# Minibinder design against a DUF402 domain-containing protein

The target was a DUF402 domain-containing protein, possibly a single domain of it.

Target sequence: MSGSTDPSDNSEWRLLRVQAGERLLWLCVVNPELWTYVYIPDSGRFHLNKGVFVDYVWDGELTYVPIDVQEARDLIAARVGALPPAITSDQRRRYLSDEQLDTEVAFTHVERASRERDAKPES

Starting binder, the first template: PPKFLQQYFEYGNLDPEDIVEEMNEEEFEEIEEYVKELKESGSKSKANLMLIEILEEIAEAYKERYQ

In silico complex, binder last:
Amino acid sequence: MSGSTDPSDNSEWRLLRVQAGERLLWLCVVNPELWTYVYIPDSGRFHLNKGVFVDYVWDGELTYVPIDVQEARDLIAARVGALPPAITSDQRRRYLSDEQLDTEVAFTHVERASRERDAKPES
Amino acid sequence: PPKFLQQYFEYGNLDPEDIVEEMNEEEFEEIEEYVKELKESGSKSKANLMLIEILEEIAEAYKERYQ
């Protein structure tokens, strides 16, 4: 299921590559309740992001591409999501919100969801 | 959904005070109408409820600033 056309159809943990056209913006993980977390290299963790959540739910201007854990690790190595040096301290605090998710915990959830999906034949 | 909010999604900035600073009455009415539609849809999903909460915070900030 490419893109976010119906939030009620999201029943599993998913990793997404988030793009504006060809410009790669974020590595993102979405939980079964559609809570949306964005990886920030500056902290090394995923942080809850309500703006990306709203864009995702509203089928907004950004493109959301499902990826696996290996591609997510490649994006982390490439420092996707690094905050611009010019942002204010207040803007930085918003991106580094207190609702955080450990990267390996997120990957564990995603890989469990993938194994459960592969164990169930299409029906 | 209110299209003028799209400019804020890329950076995760949904601070109501920043949004309402440049918001006009027509945009405010669009938010209130959309909140009403979301509530009348009857969906009780957590995503729908969270979206309503976000939009109501923006509408409240507008009222406090201009009304």

All structures were computed, and each mutation's effect was judged from the predicted interface rather than measured.

## The N-terminal segment and helix 4

Trial 1, P2F/L5F, left predicted affinity about the same. It put aromatic rings near the binder's N terminus and in helix 1, but neither version could be placed reliably on the target, so there were no contacts to compare.

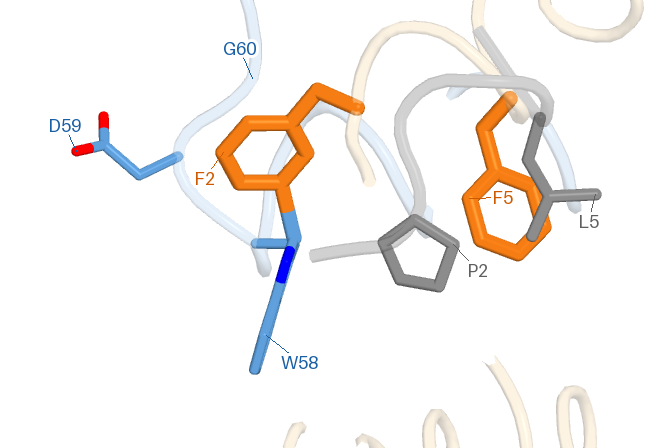
P2F/L5F near target Trp58, Asp59 and Gly60, with the old binder laid onto the new pose, old side chains in gray, new ones in orange and target residues in blue. Here and below, any dashes link polar atoms that lie close in one sampled model; the discussion ignores those that don't recur across predictions.

Trial 2 made P1E/F9Y, with no appreciable predicted change. Binder Tyr9 in helix 1 lay against target Asp55 and Leu62, while binder Glu1 touched target Trp58 but brought its negative charge close to Asp55. The template, whose own pose was uncertain, was kept.

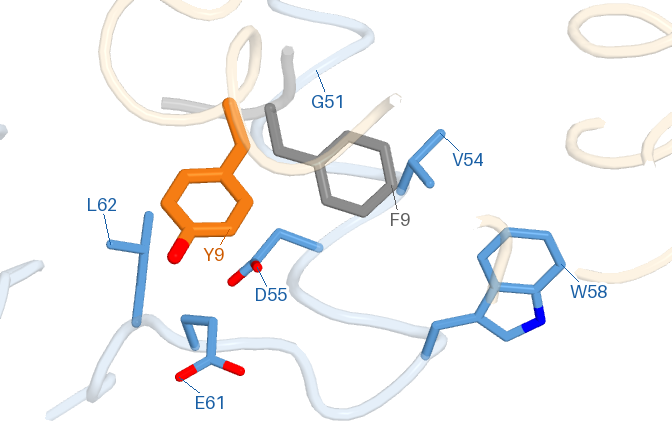
F9Y among target Gly51, Val54, Asp55, Trp58 and Leu62.

In trial 3, L55E was expected to reduce affinity. It replaced a hydrophobic side chain in helix 4 with an acid, but with neither design docked convincingly, contacts could not explain the result.

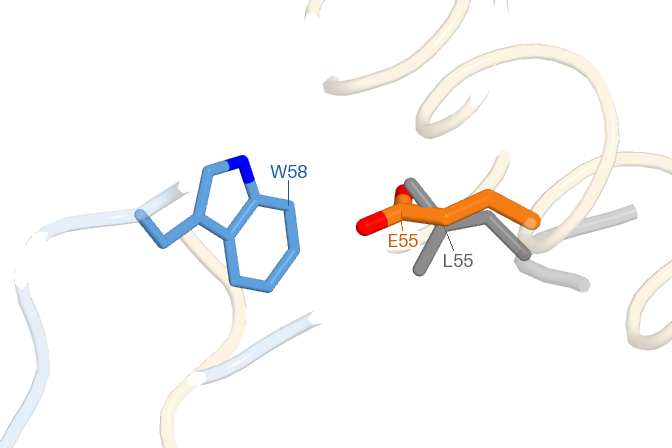
L55E shown with target Trp58.

Trial 4, L5R/L14Y/I54K/L55F, gave a predicted loss. Four aliphatic residues across helix 1, the following loop and helix 4 became charged or aromatic. The binding mode remained unresolved, and no single mutation could be blamed.

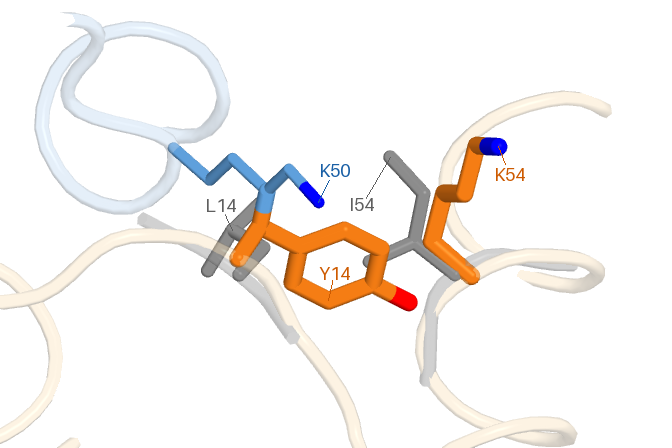
L14Y/I54K near target Lys50, with the old binder laid onto the new pose.

D15G/L51V, in trial 5, was predicted to be neutral. Binder Val51 in helix 4 rested on target Trp58, while Gly15 in the binder's loop found no lasting partner. Neither mutation was carried forward.

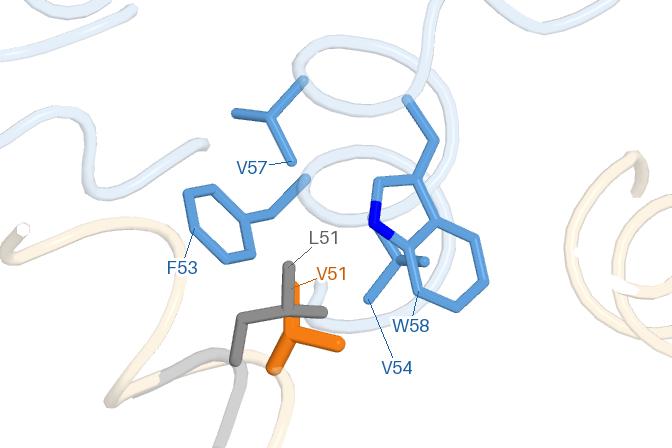
L51V with target Phe53, Val54, Val57 and Trp58.

## The loop after helix 1 and the helices around it

Trial 6 introduced Y11G/K46E, and predicted affinity hardly moved. The backbone of binder Gly11 hydrogen-bonded to target Tyr95, and binder Glu46 in helix 4 met target Glu33 and Trp35. These contacts brought no net advantage over the template.

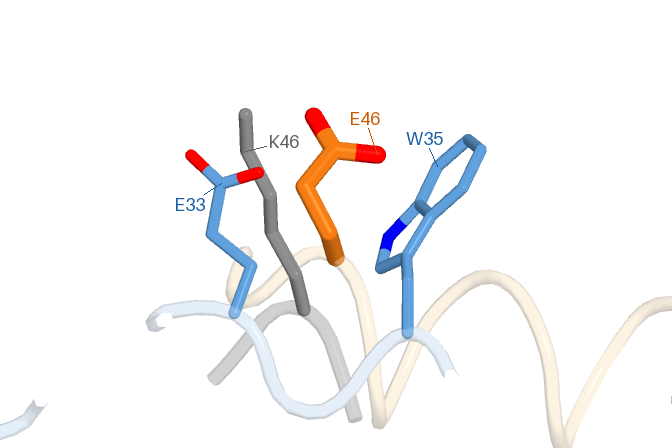
K46E beside target Glu33 and Trp35.

Trial 7, E10S, was expected to leave affinity essentially unchanged. The short serine only grazed target Trp26, and the starting binder remained the template.

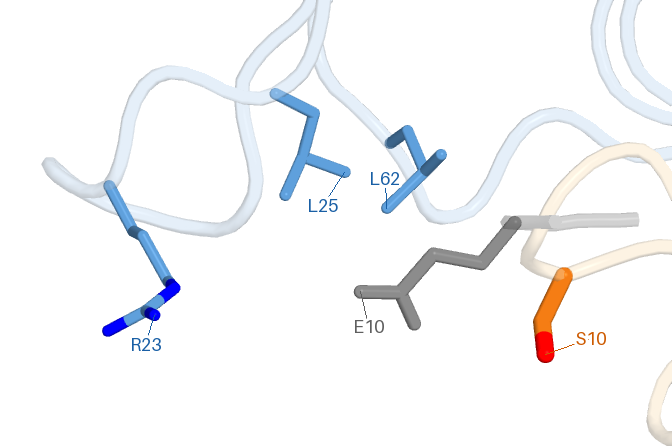
E10S with target Arg23, Leu25 and Leu62.

In trial 8, G12P/D15Y produced a large predicted gain and became the template. Where the starting binder had lacked a dependable pose, Pro12 now sat against target Tyr95. Binder Tyr15 lay along target Arg94, Tyr95 and Asp98, hydrogen-bonding to Asp98 and to the backbone of Arg94.

Proline restricts a backbone that glycine leaves flexible, so it may have held the loop in a suitable shape. Tyrosine offered a broad ring and a hydrogen-bond donor where aspartate might have been repelled by target Asp98. Because the mutations arrived together, their contributions could not be separated.

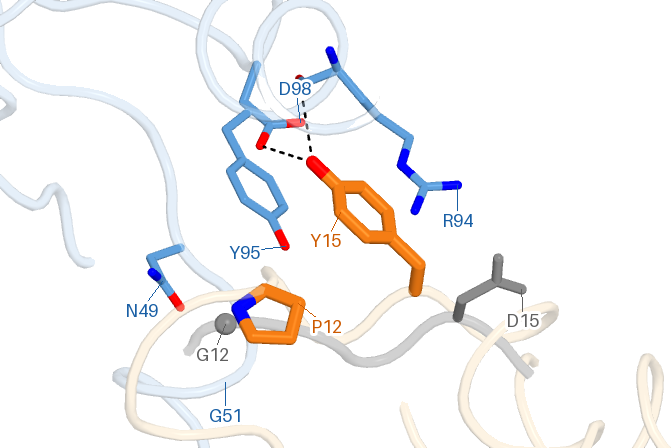
G12P/D15Y with target Asn49, Gly51, Arg94, Tyr95 and Asp98.

## Helix 3 and the loop

Trial 9, Y34S, was expected to enhance affinity and was carried forward. Both tyrosine and serine at this helix 3 position touched target Trp58. With serine, binder Leu38 also reached Trp58, and binder Glu10 met target Leu25. Binder Tyr11, Leu14 and Leu51 lost contact with target Pro84, Val54 and Phe53, respectively. Removing the bulky ring may have let helix 3 settle more comfortably against the tryptophan.

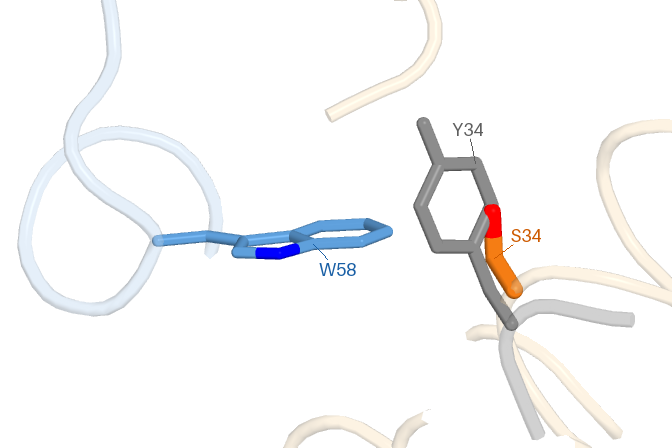
Y34S beside target Trp58.

Trial 10 combined Q7K/Y11S/P12E/L14M, resulting in a large predicted loss. In the template, Pro12 had contacted target Trp26, Leu83 and Tyr95 and made a backbone hydrogen bond to Asn49, whereas Glu12 merely brushed Gly51 and Tyr95. The backbone hydrogen bond from binder position 11 switched from target Asn49 to Tyr95.

Binder Met14 kept leucine's contacts with target Lys50 and Gly51 and added Val54, while position 7 had no steady partner in either design. Replacing a compact, well-packed proline with a flexible acid was the likeliest cause, though it was not tested alone. The template stood.

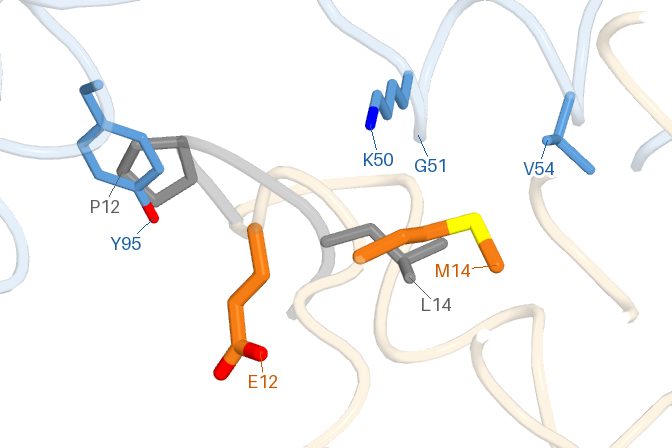
P12E/L14M with target Lys50, Gly51, Val54 and Tyr95, the old binder laid onto the new pose.

## Around target Glu33, Glu61 and Asp98

M50Q, in trial 11, was expected to reduce affinity and was dropped. Like methionine, binder Gln50 in helix 4 lay against target Trp35 and Phe53, and it added a hydrogen bond to the backbone of Glu33. A polar amide may have suited those aromatic rings less well. Contacts also shifted elsewhere, including loss of the backbone hydrogen bond from binder Pro12 to target Asn49, so the cause need not have been local.

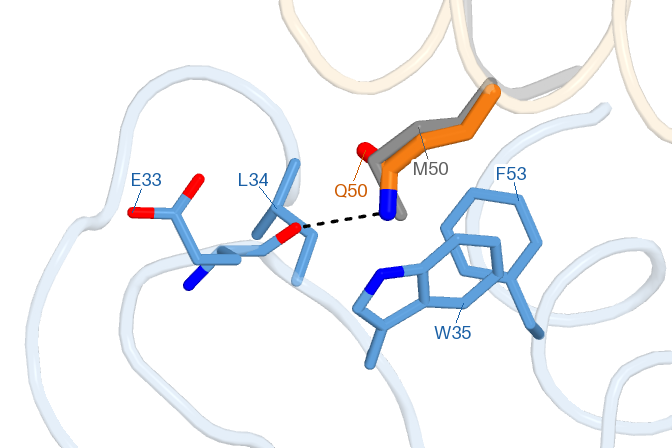
M50Q with target Glu33, Leu34, Trp35 and Phe53.

Trial 12, Q6Y/Y15D, brought a predicted loss and was not retained. Binder position 6 touched target Glu61 either way. Binder Asp15 formed a salt bridge with target Arg94, but gave up tyrosine's packing and hydrogen bonds and sat near the like charge of Asp98. Binder Pro12 and Asn13 also lost their hydrogen bonds to target Asn49 and Leu48, respectively. This suggested that a salt bridge was a poor exchange for the tyrosine, although Q6Y could have contributed.

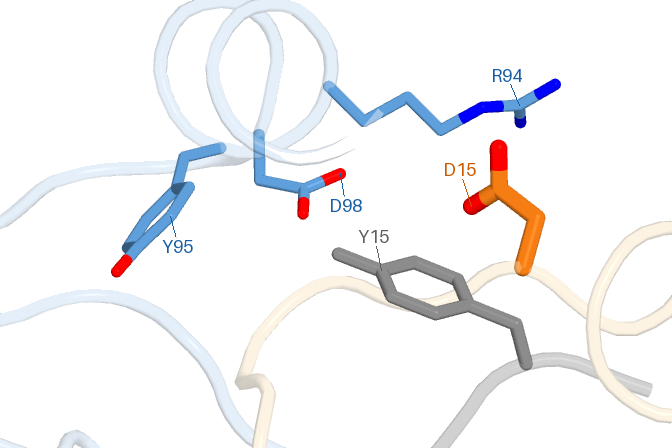
Y15D with target Arg94, Tyr95 and Asp98.

With Q6E/Y11S/P16A/M50K, trial 13 yielded a predicted gain and a new template. Binder Lys50 preserved methionine's contacts with target Trp35 and Phe53 and added both a salt bridge to Glu33 and a hydrogen bond to its backbone. Along helix 4, binder Lys46 gained a hydrogen bond to the backbone of target Pro32, and binder Ile54 reached Trp35.

The other mutations showed less obvious benefit. Binder Ser11 kept the backbone hydrogen bond to target Asn49, Ala16 was as unengaged as proline had been, and Glu6 placed an acid beside target Glu61. Lysine's hydrocarbon stem and positive tip plausibly suited an aromatic patch bordered by an acid better than neutral glutamine had, but M50K was not isolated.

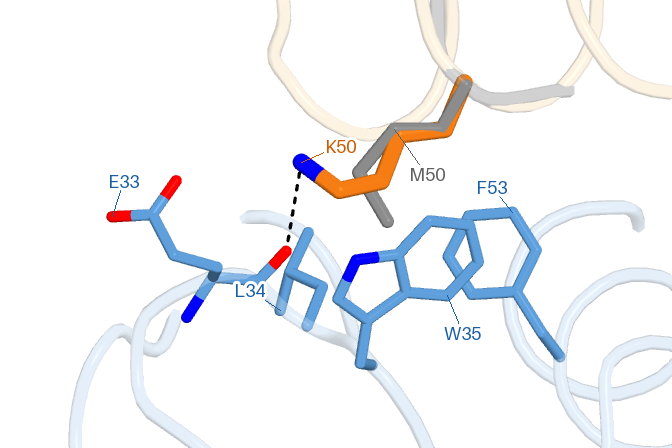
M50K with target Glu33, Leu34, Trp35 and Phe53.

## Around target Lys50 and Trp58

Trial 14 made L14M/E32L, which was expected to enhance affinity, and both mutations entered the template. Binder Met14 touched target Lys50 and Gly51 just as leucine had, and position 32 in helix 3 had no consistent target contact before or after. Binder Asn13 newly met target Tyr95, but the contacts otherwise explained little. Y11S and L14M had now each appeared in an improved design, strengthening the suspicion against P12E in trial 10.

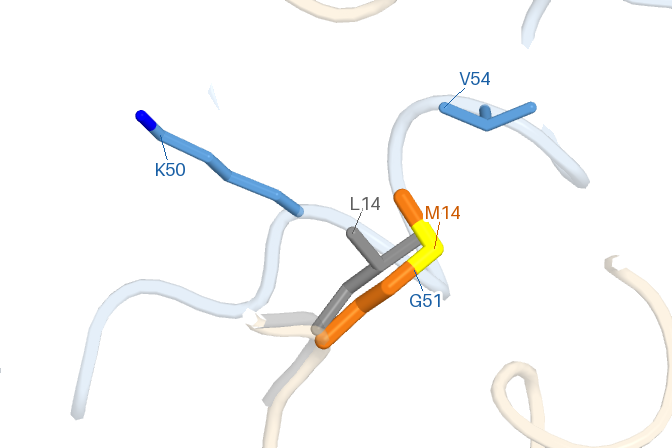
L14M with target Lys50, Gly51 and Val54.

In trial 15, L38M led to a predicted loss, so leucine stayed. Both side chains rested on target Trp58, leaving no change in contacts to account for the result. Branched leucine may simply have fitted the ring better than the more flexible methionine.

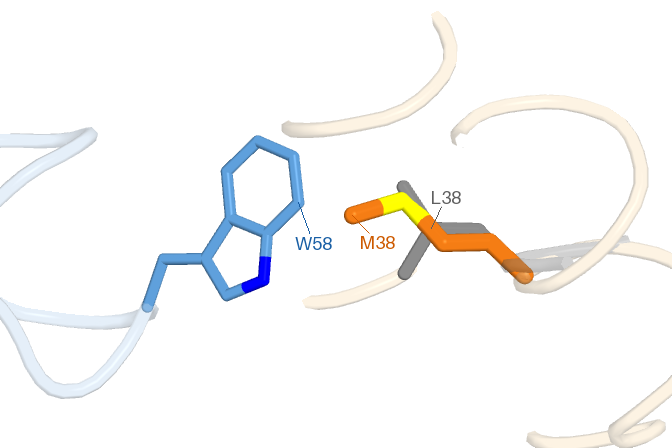
L38M beside target Trp58.

Trial 16, N13K, was expected to reduce affinity sharply and was discarded. Binder Asn13 had hydrogen-bonded to target Asp98 and the backbones of Leu48 and Lys50, while nestling against Asn49 and Tyr95. Lys13 kept only the Tyr95 contact and brought its positive charge near target Arg94. A hydrogen bond gained between binder Tyr15 and the Arg94 backbone did not compensate. The site probably favored asparagine's short amide, which both donates and accepts hydrogen bonds, over a long, charged side chain.

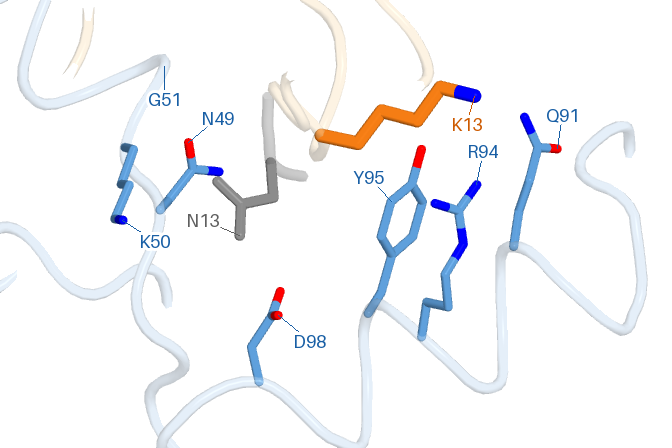
N13K among target Asn49, Lys50, Arg94, Tyr95 and Asp98.

S34F, in trial 17, gave a predicted loss, and serine was retained. Either residue contacted target Trp58, so the contacts alone did not distinguish them. Serine had now outperformed both tyrosine and phenylalanine, pointing to ring bulk rather than tyrosine's hydroxyl as the likely drawback.

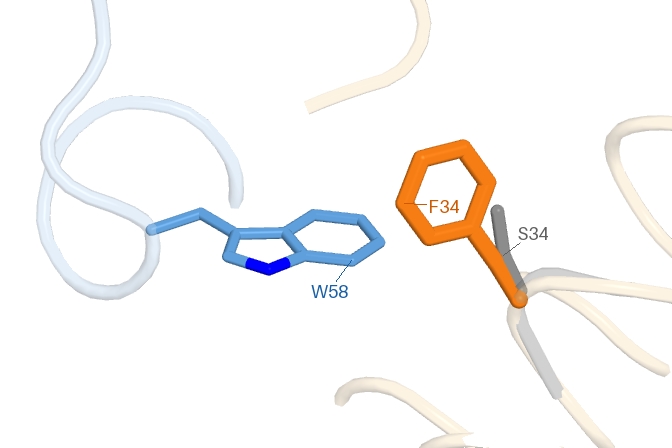
S34F beside target Trp58.

## The whole interface

The best design was the template from trial 14. It carried Q6E/Y11S/G12P/L14M/D15Y/P16A/E32L/Y34S/M50K and showed a large predicted gain over the start, with a confidently modelled interface.

Final binder: PPKFLEQYFESPNMYAEDIVEEMNEEEFEEILESVKELKESGSKSKANLKLIEILEEIAEAYKERYQ

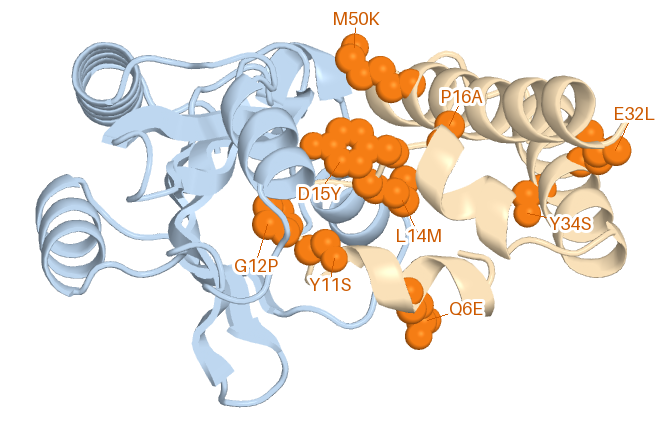
The final complex, with the target in pale blue, the binder in pale orange and side chains that differ from the start as orange spheres.

The predictions favored a binder loop fitted between target Leu48 to Gly51 and the patch formed by Arg94, Tyr95 and Asp98. Its preferred residues were a rigid Pro12, a short, hydrogen-bonding Asn13 and an aromatic Tyr15, supported by backbone hydrogen bonds from positions 11 and 12 to target Asn49. Of these preferences, only Asn13 was tested by a single mutation.

Against target Trp58, they favored a small serine at binder position 34 and leucine at 38. In helix 4, hydrophobic Ala47, Leu51, Ile54 and Leu55 together covered target Trp35, Phe53, Val54, Val57 and Trp58, while positive Lys46 and Lys50 paired with target Glu33. Binder Phe9 added packing on target Gly51, Val54 and Asp55. Binder Glu10, Asp18 and Glu57 formed salt bridges with target Arg23, Arg94 and Lys50, respectively, though the value of each bridge was not established.

The predictions disfavored lysine at binder position 13, aromatic rings at 34, methionine at 38, glutamine at 50 and, in the poorly docked starting design, glutamate at 55. Acids at positions 12 and 15 also looked worth avoiding, although that evidence came from combined mutations.